# Reshaping a minibinder against a Hymenobacter L,D-TPase domain protein

The target was an L,D-TPase catalytic domain-containing protein from Hymenobacter.

Target sequence: MEIFFRLIKTRRELEVWARNQGAGPFELLHCYPLAATSGSLGPKRRAGDYQVPEGFYEIDRFNPKSNYHLSLGLNYPNAADRALGEPEPGGDIFIHGGEVTVGCLPITDAGIEEVYLLAITARAAGQAVIPVHIFPFAITESELAKHPASPHQAFWRGLMPGYAYFEKHHEPAPPAQLAAAGH

Starting binder sequence: MLKEVIKYIKEAAKEVFKHNLDRLKNGEISIKEFFEILQKIAERLRKEFPEKLGEIIEFLFGVGKKQ

Predicted starting complex, target first:
């Protein structure tokens, strides 16, 4: 079993996709509404900017004793964040329980119970990399054109291939392909 | 509460989870069917052990068995 998480920030839902074996398209299992959000459209670049990160991440921590019930940690900052961010880009970005946040992804206690069990099952089944892809919006050319004054235009355009790859294949873009593109 | 009852329920949950994970691996159920079972397991554990869910998850996967 393999899983994939995707957040499209304007939709305020954490998508959970899965497949049983290591080939073929992922299928959508569930969408978990975010109980709260912080920040605006745009990547996280600094500690304390309250932004939800944008880009290509993976689960790097499992915490069964979180102050927010349970949590799954993301590997923020990634290579792009380190290259584009301030010297103190921040850290400690989680998918977690509860209903409050300053840059994380709260999905309620009930939501994180299901997601945590699913994620630890996938890890135990041999999934070494659990991807988490975060986009500001459904990042197509037409949606990007709606933000002509945004200072994030170039950054967002860099995310489009990874978004388009998943929309075409229903498989997350391979980490090596994303790394070769500077993510 | 009764330690033996709690232990029995934990072991039963582990057996239900492991059994259905094997069914998924063997192709006897779909990934969606497995997810529905997982949701029921999570709901039951939350209702019966609201303050021990982390401990029970660690028990299911052997994480934190160093005690």
């Amino acid at each position: 079993m393999e899983i994939f998480f995707r957040l499209i920030k304007t939709r305020r839902e954490l998508e959970v996709w899965a497949r049983n074996q290591g080939a073929g398209p992922f299928e959508l299992l569930h969408c978990y509404p975010l109980a709260a959000t912080s920040g605006s459209l745009g990547p996280k670049r600094r500690a304390g900017d309250y932004q939800v990160p944008e880009g290509f991440y993976e689960i790097d921590r499992f915490n069964p004793k979180s102050n927010y019930h349970l949590s799954l940690g993301l590997n923020y900052p990634n290579a792009a964040d380190r290259a584009l961010g301030e010297p103190e880009p921040g850290g400690d970005i989680f998918i977690h329980g509860g209903e409050v946040t300053v840059g994380c992804l709260p999905i309620t206690d009930a939501g994180i119970e299901e997601v945590y069990l699913l994620a630890i099952t996938a890890r135990a089944a041999g999934q070494a990399v659990i991807p988490v892809h975060i986009f500001p919006f459904a990042i197509t050319e037409s949606e990007l054109a709606k933000h002509p004054a945004s200072p994030h235009q170039a950054f967002w355009r860099g995310l489009m291939p990874g978004y388009a790859y998943f929309e075409k294949h229903h498989e997350p873009a391979p980490p090596a392909q994303l790394a070769a593109a500077g993510h | 509460m009764l330690k033996e009852v709690i232990k029995y329920i934990k072991e039963a949950a582990k057996e239900v989870f492991k059994h259905n994970l094997d069914r998924l691996k063997n192709g006897e159920i779909s990934i969606k069917e497995f997810f529905e079972i997982l949701q029921k397991i999570a709901e039951r554990l939350r209702k019966e052990f609201p303050e021990k869910l982390g401990e029970i998850i660690e028990f299911l996967f052997g994480v934190g068995k160093k005690q």

All structures and binding effects described here were predicted computationally, and none was measured.

## The contact face of the three binder helices

The first candidate, L24H/R46Y/F61M, was predicted to be strongly deleterious relative to the starting design, which served as the baseline. Binder L24 had touched target M1 and N20, binder R46 had formed a salt bridge with target E113, and binder F61 had covered target I120, T121 and A124. The variant could not be placed reliably, so the damage could not be traced to one site.

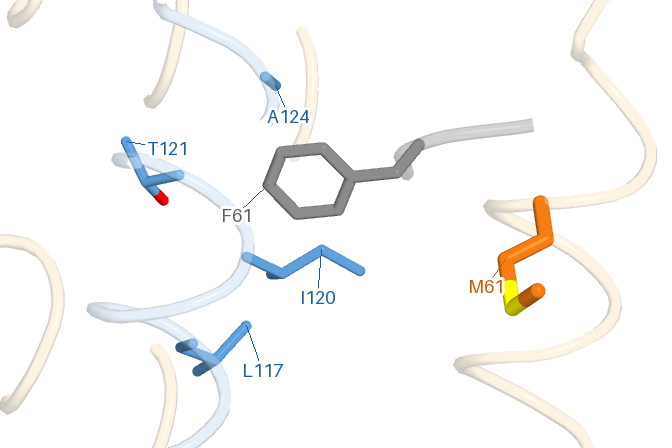
F61M is overlaid on the baseline pose near target L117, I120, T121 and A124, with the old side chain gray, the new one orange and target residues blue. These views use one predicted model apiece and draw its polar contacts as dashes; the text follows the consensus of the predictions, so the two can differ.

L21R/E58F/L60G was predicted to destabilize the complex severely. The new ring at binder position 58 kept target P64 and reached target F62 and Y116, but binder positions 21 and 61 both lost target T121. Glycine at binder position 60 may also have loosened helix 3.

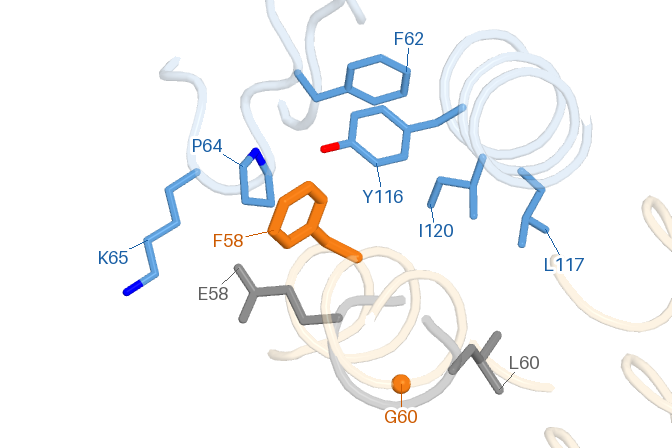
E58F and L60G are shown with target F62, P64, K65, Y116, L117 and I120.

For I31A/F35L/L53I, the predicted effect was highly deleterious. Binder I31 had nestled among target M1, A18 and L29, whereas the smaller alanine reached only M1. Binder position 35 kept its partners, position 53 lost target H69, and the whole binder shifted, perhaps for want of hydrophobic bulk.

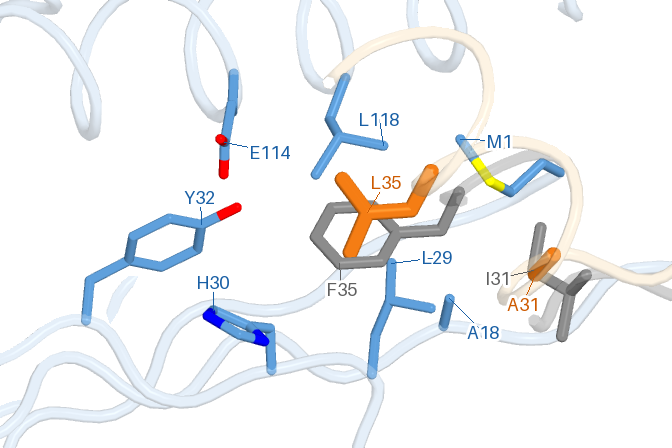
F35L and I31A are shown with target M1, A18, L29, H30, Y32, E114 and L118.

L38V/G54Y/F61V was predicted to be deleterious. The binder's new tyrosine met target P64, K65 and L70 and hydrogen-bonded to the backbone of target H69. However, binder V38 no longer reached target E114, and binder V61 kept only target I120. Added contacts in one place did not ensure a net gain.

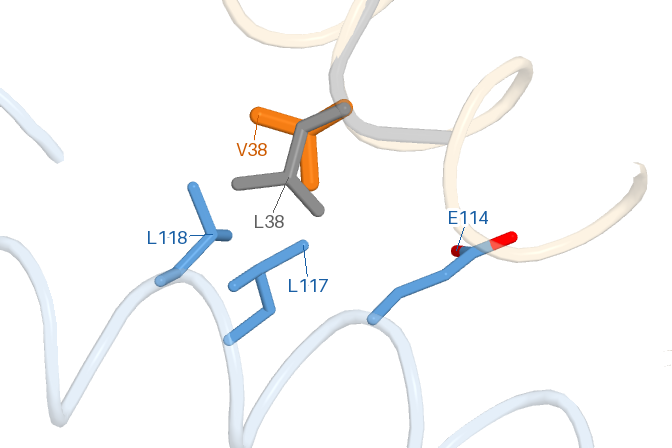
L38V is shown with target E114, L117 and L118.

On its own, F35L was predicted to destabilize the complex greatly. The phenylalanine, in binder helix 2, had rested against target L29, H30 and L118, and with leucine no dependable binding mode emerged. This suggested that the starting sequence relied on the ring, though other backgrounds need not.

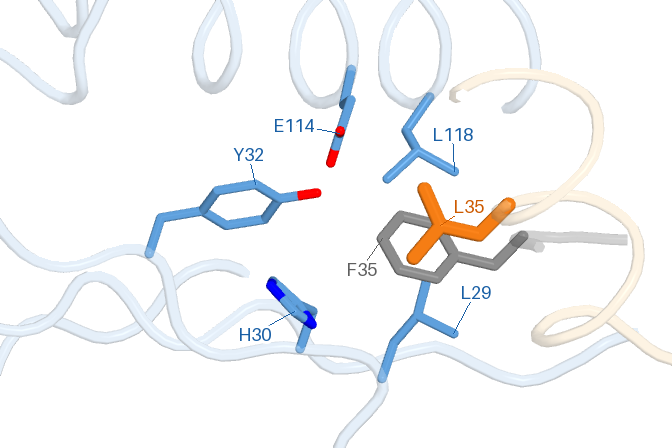
F35L is shown with target L29, H30, Y32, E114 and L118.

The prediction for E58A, in helix 3, was deleterious. Alanine still touched target P64, while binder I57 gained target E113 and binder F17 lost target T121. These changes offered no clear explanation, although the missing negative charge near target K65 may have mattered.

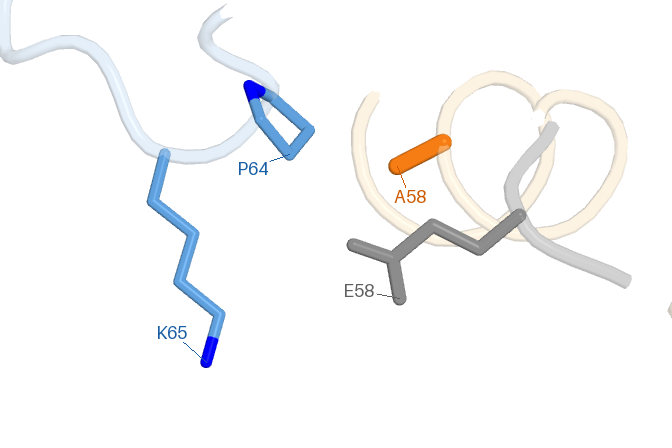
E58A is shown beside target P64 and K65.

## Helix 2 and the surface around target E114

K32R/L38P/I57L was predicted to be severely deleterious, and gave no trustworthy complex. Binder K32 had bonded to the backbone of target L28, while binder L38 and I57 had both leaned on target L117. Proline lacks the backbone hydrogen needed within a helix, making it a plausible but untested culprit.

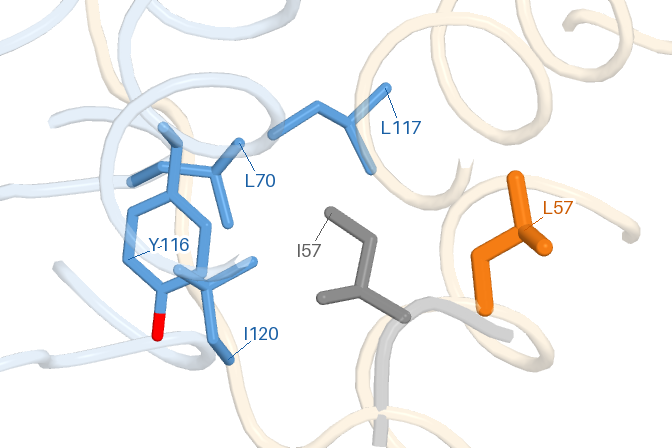
I57L is overlaid on the baseline pose with target L70, Y116, L117 and I120.

With Q39Y alone, a large destabilization was predicted. The binder's glutamine had lain against target E114 and hydrogen-bonded to it, whereas the tyrosine variant found no convincing placement. A rigid ring was probably a poor substitute for a flexible amide beside that carboxylate.

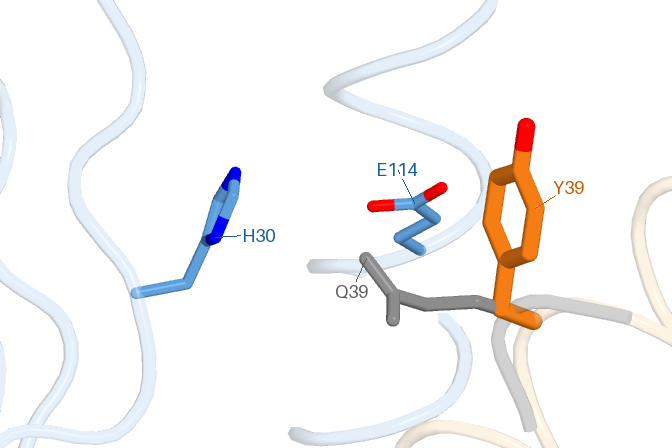
Q39Y is shown with target H30 and E114.

Q39M was also predicted to be deleterious, though less so. Methionine fitted against target E114 and L118 but could not donate the hydrogen bond, and binder L38 traded target L117 and L118 for T121. Together, the two single substitutions suggested that both glutamine's shape and its polarity mattered.

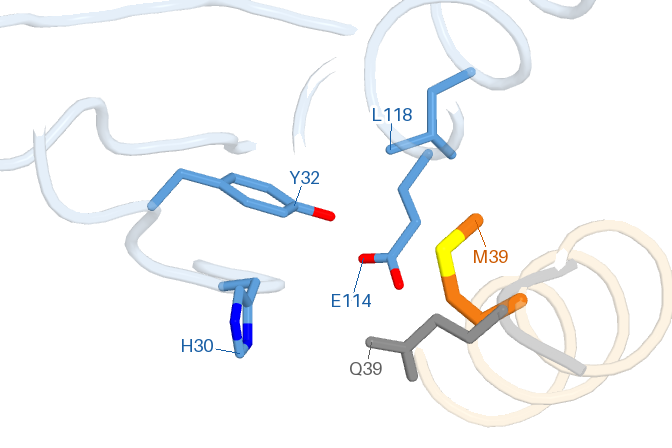
Q39M is shown with target H30, Y32, E114 and L118.

## Helix 3 and its neighbors across the interface

F61E was predicted to stabilize the complex greatly, and it became the baseline. Where phenylalanine had covered target I120, T121 and A124, glutamate kept I120, touched target F62 and hydrogen-bonded to target Y116. Elsewhere, binder E58 gained a salt bridge with target K65 and binder I31 reached target R19 and N20, although binder L21 lost target T121 and binder I57 lost target L70. Glutamate may have suited this spot by laying its carbon stem on a nonpolar surface while offering its tip to a hydroxyl group.

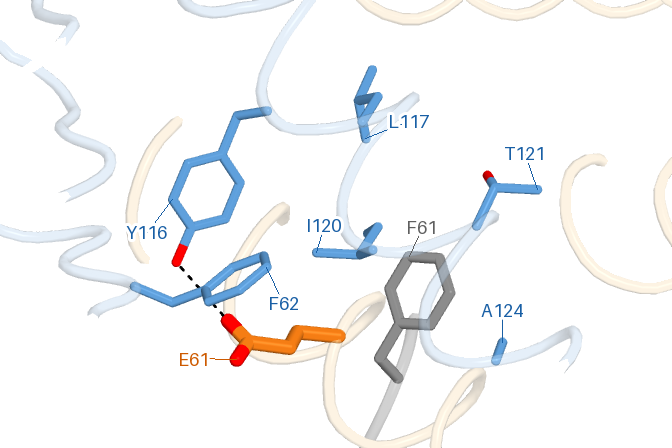
F61E is shown with target F62, Y116, L117, I120, T121 and A124.

Adding F35W/L38M/I57N to this baseline was predicted to be strongly deleterious. The original side chains had together covered target L29, H30, Y116, L117 and L118, and the variant had no reliable bound structure. Tryptophan may have crowded its site, or asparagine may have been too polar beside target L117.

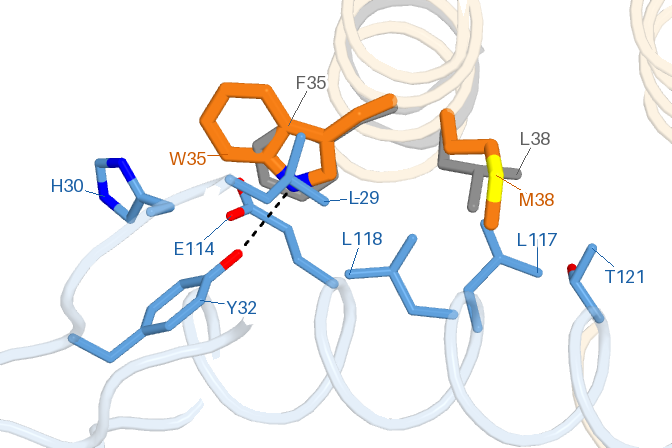
F35W and L38M are shown with target L29, H30, Y32, E114, L117, L118 and T121.

I31E/L38H/L53P was predicted to destabilize the complex sharply. Binder I31 had occupied the patch around target M1, A18 and L29, binder L38 had met target L117 and L118, and binder L53 had touched target E113. The new contacts could not be established, but polar groups at nonpolar sites and a proline in helix 3 were all plausible liabilities.

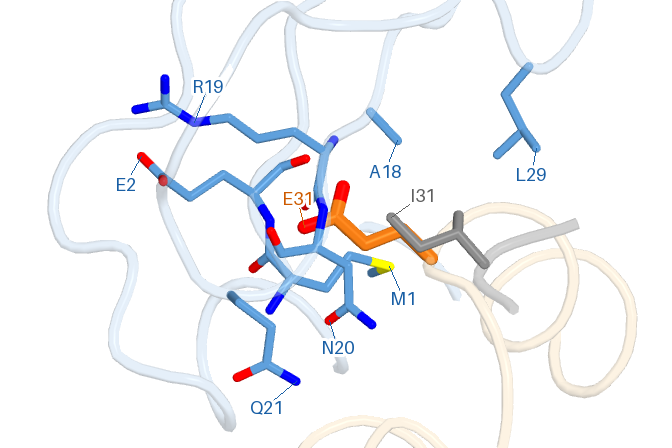
I31E is overlaid on the baseline pose with target M1, E2, A18, R19, N20, Q21 and L29.

A highly deleterious effect was predicted for R46K/L53Y/E61N, whose position on the target remained uncertain. Binder R46 and L53 had both engaged target E113, and binder E61 had bonded to target Y116. Lysine preserved charge and asparagine polarity, but their shorter reach, or tyrosine's bulk, may have spoiled the geometry.

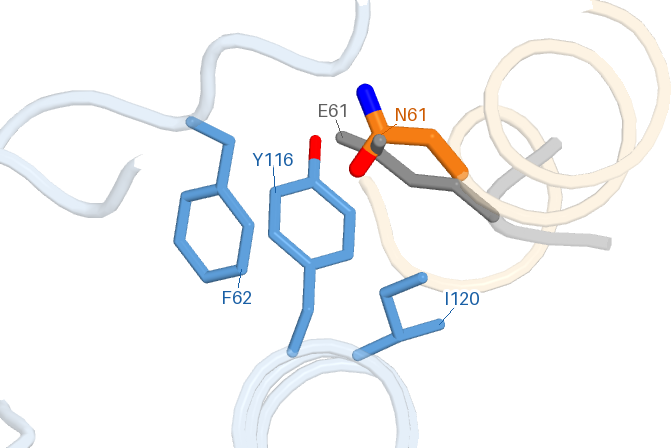
E61N is shown with target F62, Y116 and I120.

K65A, near the binder's C-terminus, was predicted to be neutral and was not kept. Neither lysine nor alanine made lasting contact with the target, consistent with a position outside the interface.

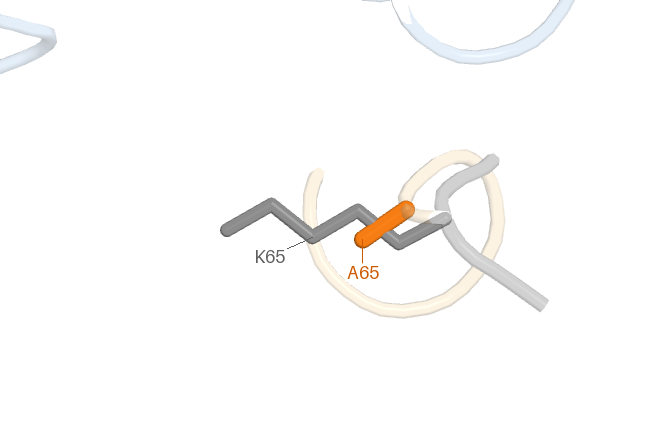
The binder's K65A substitution is shown with no target residue close enough to draw.

## The target surface from L29 and H30 to the helix bearing E113 and T121

F17Y/F35L/G64A was predicted to be beneficial, and all three substitutions joined F61E in the baseline. Binder position 17 exchanged contact with target I120 for a hydrogen bond to target T121, something tyrosine's hydroxyl could supply. Binder L35 retained target L29, H30 and L118, and binder A64 only grazed target I120 and A124. Meanwhile, binder K32 gained target L29, and binder E61 lost target F62 and its bond to target Y116.

No single substitution could be credited. Still, F35L had been predicted to be very harmful alone in the starting design, so its effect apparently depended on the surrounding sequence.

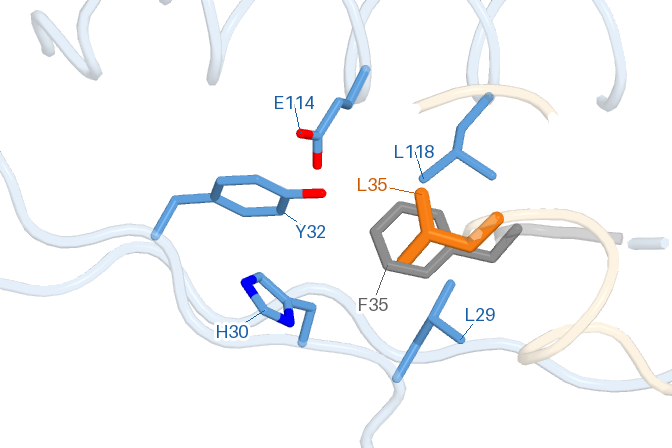
F35L is shown among target L29, H30, Y32, E114 and L118.

Against that baseline, Q39Y/A42K/R46H was predicted to destabilize the complex severely. Binder Y39 hydrogen-bonded to target E113 rather than E114, and binder K42 took over the salt bridge to target E113 as binder H46 fell out of contact. Binder L35 also slipped away from target L29 and H30. The new polar pairings seemingly could not replace the original arrangement.

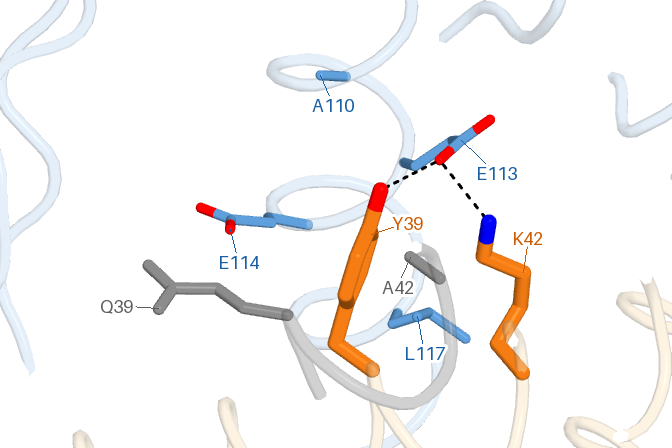
Q39Y and A42K are shown with target A110, E113, E114 and L117.

## The interface as a whole

The best design carried F17Y/F35L/F61E/G64A. It was predicted to form a far more stable complex than the starting design, with a confidently modelled interface.

Final binder sequence: MLKEVIKYIKEAAKEVYKHNLDRLKNGEISIKEFLEILQKIAERLRKEFPEKLGEIIEFLEGVAKKQ

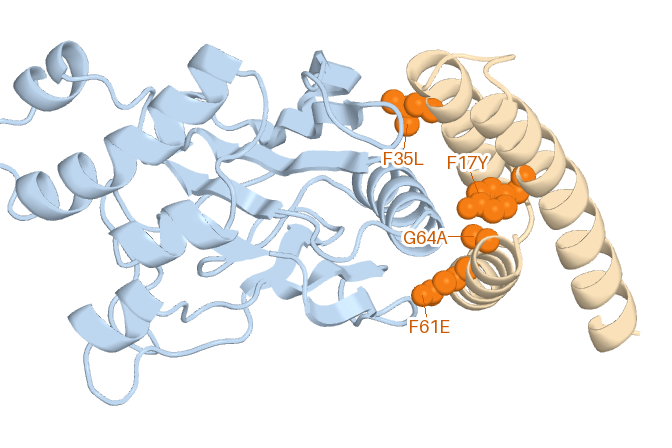
The final complex is shown with the target pale blue, the binder pale orange and side chains that differ from the start as orange spheres.

The predictions favored a hydrophobic band on the binder: I31 against target M1, A18 and L29, position 35 against target L29, H30 and L118, L38 against target L117 and L118, and I57 against target L70, Y116 and L117. Leucine served at position 35 only in the company of Y17, E61 and A64. Beside this band, they favored binder Q39 as a hydrogen-bond partner for target E114, and binder R46 as a positive charge facing target E113.

On binder helix 3, the predictions preferred glutamate at positions 58 and 61. F61E was the only gain isolated to one substitution, although its bond to target Y116 did not persist. On helix 1, tyrosine at position 17 offered a hydrogen bond to target T121.

The predictions disfavored tyrosine or methionine at binder position 39 and alanine at 58. With less certainty, since these changes came only in combinations, they also argued against shrinking I31 or L38, putting polar groups in the hydrophobic band, replacing R46, and introducing proline or glycine into the helices.